# Editing a minibinder against a glutamine amidotransferase domain

The target, from a Terrabacteria group glutamine amidotransferase domain-containing protein: MIIIDNYDSFTYNIVEYVRILGVKPKVFKNDEIEIKDLKNINFSSIIISPGPGNPYDGGISIDVIKNFYKTKKILGVCLGHQIIAACFKANVVKFKEPVHGKTSRIYFETNEPLFASFNQGFSATRYHSLIVDNNSINKKIKVIAKTEDNLIMGIKIEGYKLYGVQFHPESILTENGIKLIENFIRI

The starting binder, 87 residues long: NERRELEREARFLDRAAYELMNKENPSAEEYWSLLKQIERFLLKVLARLYRAEREGDDEFAEFAKRLRKEFIEIYIELYELYEEAKQ

Here is the predicted structure of the unmutated complex.
Amino acid sequence: MIIIDNYDSFTYNIVEYVRILGVKPKVFKNDEIEIKDLKNINFSSIIISPGPGNPYDGGISIDVIKNFYKTKKILGVCLGHQIIAACFKANVVKFKEPVHGKTSRIYFETNEPLFASFNQGFSATRYHSLIVDNNSINKKIKVIAKTEDNLIMGIKIEGYKLYGVQFHPESILTENGIKLIENFIRI
Amino acid sequence: NERRELEREARFLDRAAYELMNKENPSAEEYWSLLKQIERFLLKVLARLYRAEREGDDEFAEFAKRLRKEFIEIYIELYELYEEAKQ
């Protein structure tokens, strides 16, 4: 497993969850490695971390998605989710009321493997000022999770093992967050 | 033994939380420092819980689940106080 760290303090919790699940990740900051070097490493999955800014502030993360999404499993968290959406021509826009460490109830598509063993309406932590615009979703993007008020909280790219979640599964306050990481590893 | 070590760390963190919650006007930095300690403790307990479940140690697994529940509640309360102190 490769983890791309977008210079976020939450990356530590992601790494610890992955290690608890018995996986040894290689962690690179979004400016520490090139695609050619990643092609020389043996791995099956990628997690793209949270981070500051907008989808264009993710360093190598865009190129990682574009070069590996057809052959590797990829999960984007918060910023990583927004980068995936932007790569597939969805708009990432300012959210009216920035969210700083509040929880929301999450409702997900029935039978989605990423949410195996989750209960509808589970609580998850949100830390974001940007969101994927519902009106910009196209046929390549499946919305797999939302809040009660219809905010996009999870996406899947049709035909690929490429997932994004807007919420923070690595947060202590996200119900069963390590199980989401486990489900991703199993896919 | 692992249970004794976790109980010792739990008593220390519980006392630290009590003292901070009863302190006059703690700084946001003081809350944050304790929140980070509790977060690390919760990750350690989670690792032990996964091991106990894998090994079939049901008594330890139950202990770890109760300990996590307790300290998640403390974390929530301290986080609210931290947010107020930042203002």
């Amino acid at each position: 497993m490769i983890i791309i760290d977008n210079y976020d303090s939450f990356t530590y919790n992601i790494v610890e969850y992955v290690r608890i699940l018995g996986v040894k990740p290689k962690v690179f900051k979004n400016d520490e490695i090139e695609i050619k070097d990643l092609k020389n490493i043996n791995f099956s999955s990628i997690i793209i971390s949270p981070g500051p800014g907008n989808p264009y502030d993710g360093g190598i993360s865009i190129d990682v998605i574009k070069n590996f999404y057809k052959t590797k499993k990829i999960l984007g968290v918060c910023l990583g989710h927004q980068i995936i959406a932007a790569c597939f021509k969805a708009n990432v826009v300012k959210f009216k009321e920035p969210v700083h460490g509040k929880t929301s109830r999450i409702y997900f598509e029935t039978n989605e493997p990423l949410f195996a063993s989750f209960n509808q309406g589970f609580s998850a932590t949100r830390y974001h000022s940007l969101i994927v615009d519902n009106n910009s979703i196209n046929k390549k993007i499946k919305v797999i999770a939302k809040t009660e008020d219809n905010l996009i909280m999870g996406i899947k790219i049709e035909g690929y093992k490429l997932y994004g979640v807007q919420f923070h599964p690595e947060s202590i306050l996200t119900e069963n967050g390590i199980k989401l990481i486990e489900n991703f590893i199993r896919i | 033994n692992e249970r004794r070590e976790l109980e010792r760390e739990a008593r220390f963190l519980d006392r630290a939380a009590y003292e901070l919650m009863n302190k006059e006007n703690p700084s946001a930095e003081e809350y944050w420092s304790l929140l980070k300690q509790i977060e690390r403790f919760l990750l350690k307990v989670l690792a032990r819980l996964y091991r106990a479940e894998r090994e079939g140690d049901d008594e330890f697994a139950e202990f770890a689940k109760r300990l996590r529940k307790e300290f998640i509640e403390i974390y929530i309360e301290l986080y609210e106080l931290y947010e107020e102190a930042k203002q």

The site combined a helical surface, including target Asn13, Tyr17, Ile20 and Ile178, with a loop carrying the hydrophobic target residues Ile172 and Leu173. The binder's second helix lay across the helical surface and reached the loop, which its third helix also touched. Below, residues belong to the binder unless labelled as the target's.

All structures, and every gain or loss in binding, were computed predictions that no experiment checked.

## The second helix and its neighbours

The first variant changed leucine 42 to isoleucine and alanine 47 to valine, residues that rested on target Ile172 and Ile20, respectively. It ranked far worse than the start. Both contacts survived and others appeared, but Leu46 lost target Ile20 and Ile178. The new side chains branch close to the backbone, which may have disturbed how the helix sat.

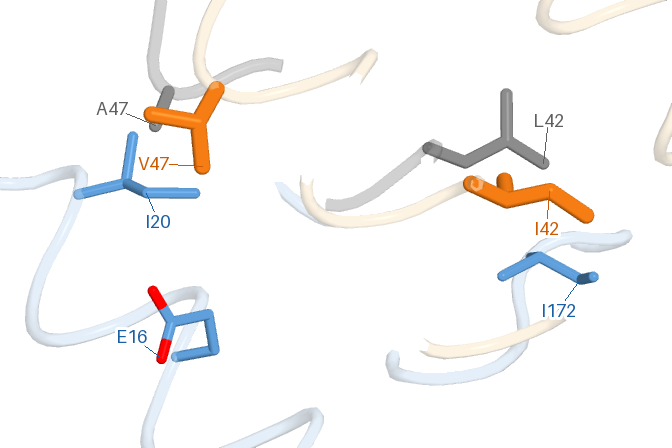
Leucine 42 to isoleucine and alanine 47 to valine, with old side chains gray, new ones orange, and target Glu16, Ile20 and Ile172 blue. Each close-up shows one of several predicted models, with close polar atoms joined by dashes; the text goes by what most predictions agree on, which may be fewer bonds.

Again from the start, glutamate 39 went to tyrosine and alanine 47 to threonine. Glu39 had hydrogen-bonded to target Asn13 and leaned on target Ile172. Predicted binding was far worse. No reliable pose emerged, so contacts could not explain the loss.

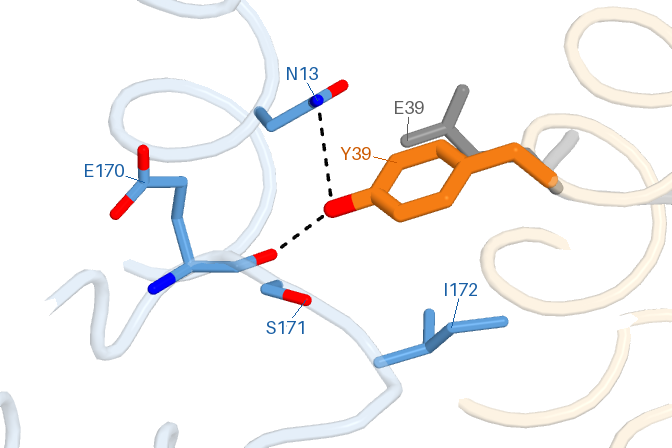
Glutamate 39 to tyrosine, near target Asn13 and Ile172.

Glutamate 39 to tyrosine was next paired with tyrosine 50 to alanine. Tyr50 had covered target Ile20, Leu21 and Ile178. This variant greatly underperformed in silico. Its placement was uncertain, though removing a large ring plausibly left that hydrophobic patch exposed.

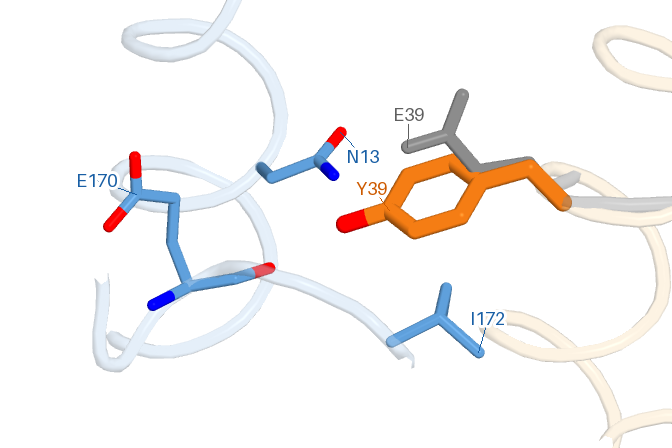
Glutamate 39 to tyrosine, laid onto the earlier pose beside target Asn13, Glu170 and Ile172.

Changing glutamate 39 to isoleucine and alanine 47 to leucine altered the partners of target Asn13 and Ile20. The pair was expected to hurt badly, and the binder could not be placed with confidence. Isoleucine's side chain cannot hydrogen-bond, and leucine may have crowded a space suited to alanine.

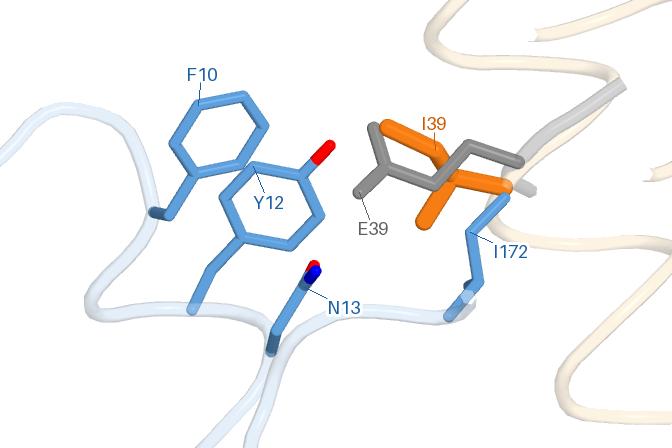
Glutamate 39 to isoleucine, among target Phe10, Tyr12, Asn13 and Ile172.

Another variant took glutamate 39 to glutamine and, on the third helix, isoleucine 76 to aspartate. Ile76 had lain against target Leu173. The result ranked worse. Gln39 kept target Ile172 but lost the hydrogen bond, while Asp76 still met target Leu173. The missing bond or a short acid beside a hydrophobic residue could have been responsible.

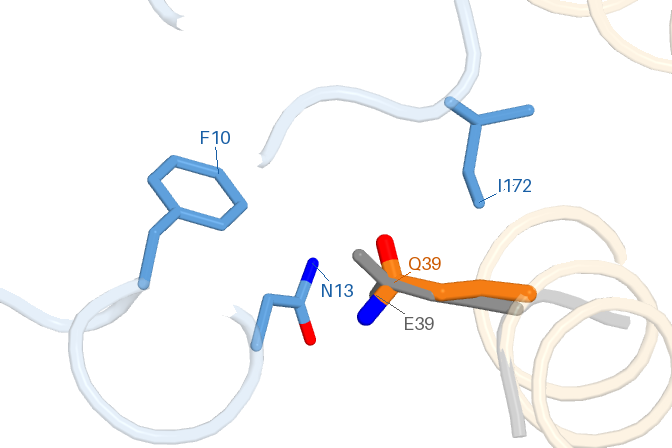
Glutamate 39 to glutamine, near target Phe10, Asn13 and Ile172.

Glutamate 39 to glutamine then came with leucine 46 to valine. Leu46 had nestled among target Tyr17, Ile20 and Ile178. This combination was predicted to bind far worse. There was no trustworthy pose to inspect, but valine may have fitted that patch less well than leucine.

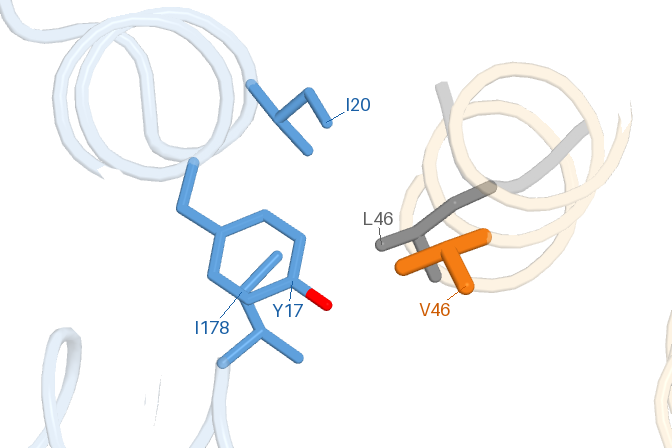
Leucine 46 to valine, facing target Tyr17, Ile20 and Ile178.

Next, aspartate 14 changed to glutamine and leucine 43 to isoleucine. Asp14, on the first helix, had no consistent target contact, whereas Leu43 touched target Glu16 and Tyr17. The variant outperformed the start in silico and became the best design so far. Ile43 kept both contacts and added target Asn13, while Gln14 remained uninvolved. Improved packing at 43 was a plausible cause, although neither edit was tried alone.

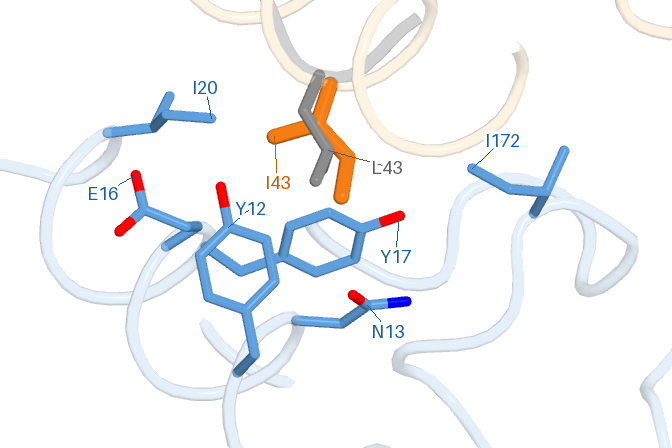
Leucine 43 to isoleucine, beside target Asn13, Glu16 and Tyr17.

## The third helix and the hydrophobic centre

On that new background, isoleucine 76 went to lysine and glutamate 83 to tyrosine. Ile76 had contacted target Leu173, and Glu83 had only grazed target His100. The edits were predicted to be helpful, and both were carried forward. Lys76 retained target Leu173, and Tyr83 settled against target Lys102. The ring may have added useful surface, while lysine, unlike aspartate, can pack with its carbon chain and hold its charge farther away.

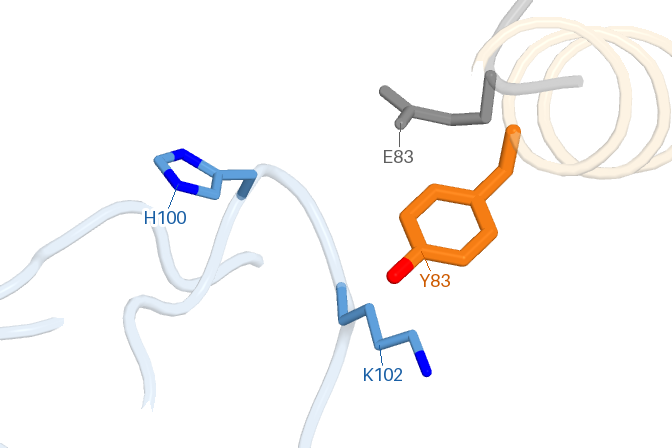
Glutamate 83 to tyrosine, near target His100 and Lys102.

Leucine 46 to lysine and lysine 76 to arginine followed, affecting the contacts around target Tyr17 and Leu173, respectively. The variant ranked far worse than the best design so far and gave no dependable pose. A charge at 46 would probably be costly to bury in such a hydrophobic patch.

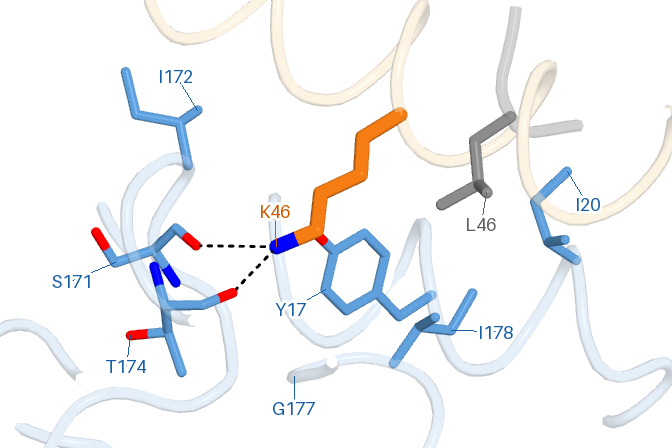
Leucine 46 to lysine, among target Tyr17, Ile20, Ile172 and Ile178.

Leucine 46 to lysine was also combined with isoleucine 72 to phenylalanine. Ile72 had just brushed target Ile172. Modelled binding was again far worse. The binder shifted: Lys46 hydrogen-bonded to the backbone of target Ile172 and Thr174, and Phe72 met target Leu173. Other contacts formed, but Glu39 lost its hydrogen bond, Tyr50 lost target Ile20, and Tyr75 lost target Leu173. The new interactions apparently did not repay the disrupted ones.

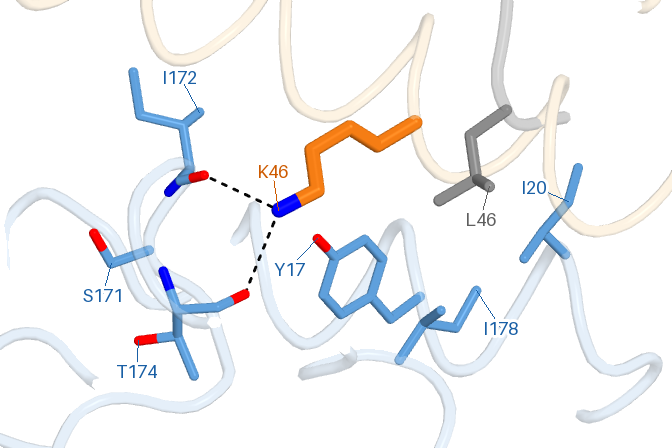
Leucine 46 to lysine, with target Tyr17, Ile172 and Thr174.

The next variant changed glutamate 39 to glutamine and tyrosine 75 to alanine. Tyr75 had spanned target Ile172 and Leu173. These edits were expected to hurt. Gln39 kept the hydrogen bond this time, but Ala75 scarcely reached the loop, suggesting a cost from lost packing. Nearby, Tyr79 left target Gly101, and Tyr83 gained hydrogen bonds to the backbone of target His100 and Gly101.

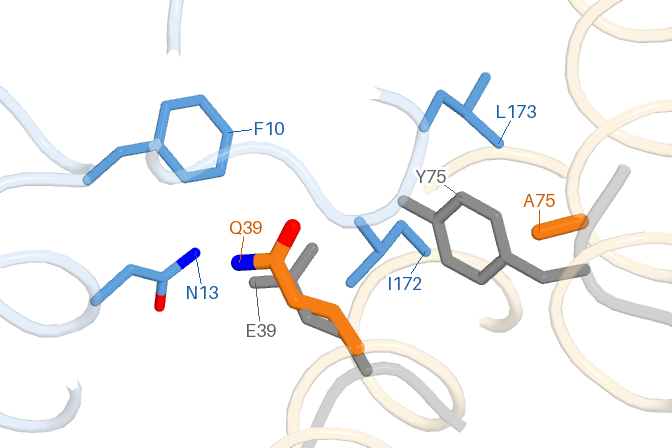
Glutamate 39 to glutamine and tyrosine 75 to alanine, with target Asn13, Ile172 and Leu173.

Leucine 46 to isoleucine and tyrosine 50 to phenylalanine altered residues that shared target Ile20 and Ile178. Together they were predicted to be very harmful. Ile46 now touched target Tyr17 and Ile172, and Phe50 touched target Leu21, Ile178 and Glu182, so neither covered target Ile20. Arg54 also approached the similarly charged target Lys179. Even chemically conservative edits seemed able to upset the fit here.

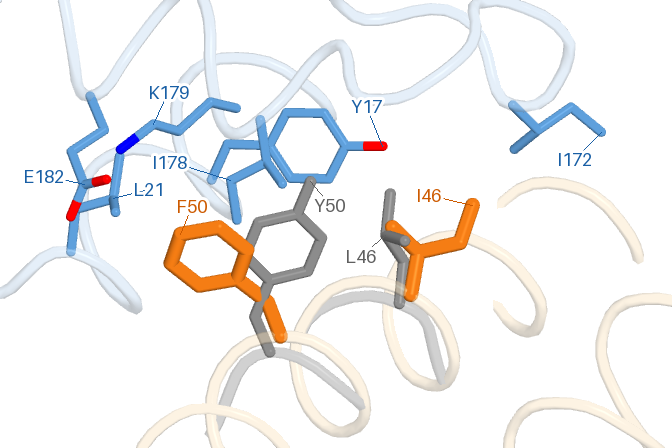
Leucine 46 to isoleucine and tyrosine 50 to phenylalanine near target Tyr17, Leu21 and Ile178, with the old binder laid onto the new pose.

Tyrosine 75 to methionine and tyrosine 83 to glutamate replaced the rings on the target's hydrophobic loop and on target Lys102. The variant ranked far worse. Met75 held target Ile172 but not target Leu173, and Glu83 made only glancing contact with target His100. Reduced packing at either position could have contributed.

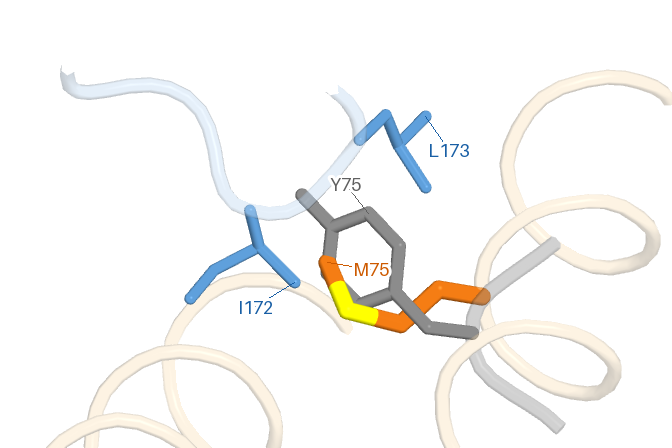
Tyrosine 75 to methionine, beside target Ile172 and Leu173.

## Around target Gly101 and Asn13

Glutamate 73 then changed to arginine and tyrosine 79 to asparagine. Glu73 had no lasting target contact, while Tyr79 lay against target Gly101 and Leu173 and hydrogen-bonded to that glycine's backbone. This variant was predicted to bind better and became the best design so far. Arg73 found no steady partner, Asn79 hardly touched the target, and Tyr83 gained contact with target Gly101. These contacts did not readily explain the improvement.

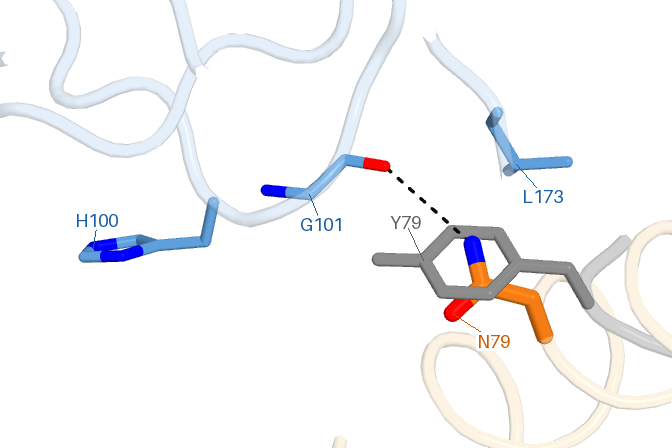
Tyrosine 79 to asparagine, near target His100, Gly101 and Leu173.

From there, isoleucine 43 went to histidine and arginine 51 to glutamine. Ile43 had touched target Asn13, Glu16 and Tyr17, and Arg51 had no regular partner on the target. The pair underperformed in silico. Contacts were unchanged and offered no explanation, though a flat, polar ring may have fitted less snugly at 43.

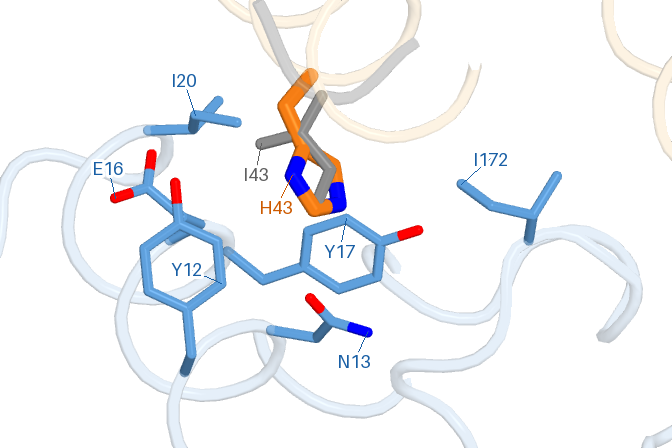
Isoleucine 43 to histidine, beside target Asn13, Glu16 and Tyr17.

Glutamate 39 to alanine was paired with arginine 54 to lysine. Glu39 had still bonded to target Asn13, and Arg54 had skimmed target Ile20. Binding was predicted to be far worse. Ala39 only grazed target Phe10 and Ile172, while Trp32 gained target Phe10. Lys54 formed a salt bridge with target Glu182 but sat near the positive target Lys179. The lost interactions at 39, charge repulsion, or both may have outweighed the gains.

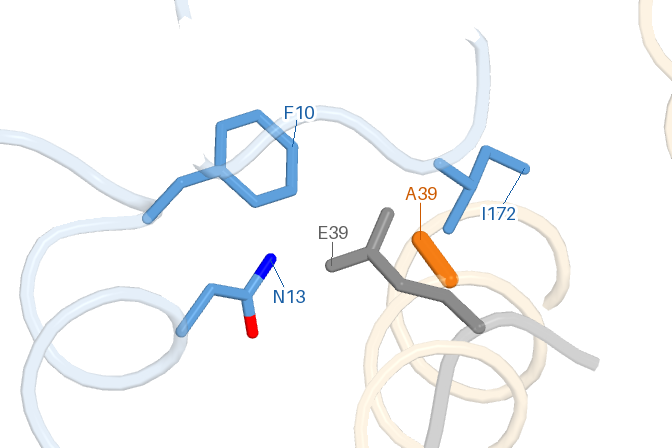
Glutamate 39 to alanine, near target Phe10, Asn13 and Ile172.

## The whole interface

The best design overall ranked far better than the start and had a confidently predicted interface. It carried aspartate 14 to glutamine, leucine 43 to isoleucine, glutamate 73 to arginine, isoleucine 76 to lysine, tyrosine 79 to asparagine and glutamate 83 to tyrosine.

Its sequence: NERRELEREARFLQRAAYELMNKENPSAEEYWSLLKQIERFLIKVLARLYRAEREGDDEFAEFAKRLRKEFIRIYKELNELYYEAKQ

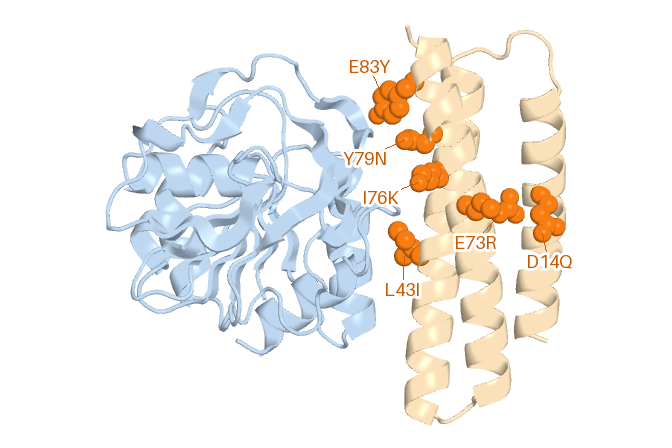
The final complex, with the target pale blue, the binder pale orange, and side chains that differ from the start as orange spheres.

Because edits came in pairs, preferences at single positions remained inferences. The predictions favored a closely fitted hydrophobic centre: Leu46 on target Tyr17, Ile20 and Ile178, supported by Ile43, a small Ala47 and an aromatic Tyr50. They also favored Glu39 hydrogen-bonding to target Asn13, Leu42 and Tyr75 covering the target's hydrophobic loop, a long Lys76 beside target Leu173, and the Tyr83 ring against target His100 and Gly101. Position 79 did not appear to need a ring.

The predictions disfavored variants that replaced Glu39, put a charge or a different shape at 46, enlarged Ala47, placed histidine at 43 or aspartate at 76, or removed the rings at 50 or 75. New hydrogen bonds and a salt bridge did not rescue variants that gave up these central contacts.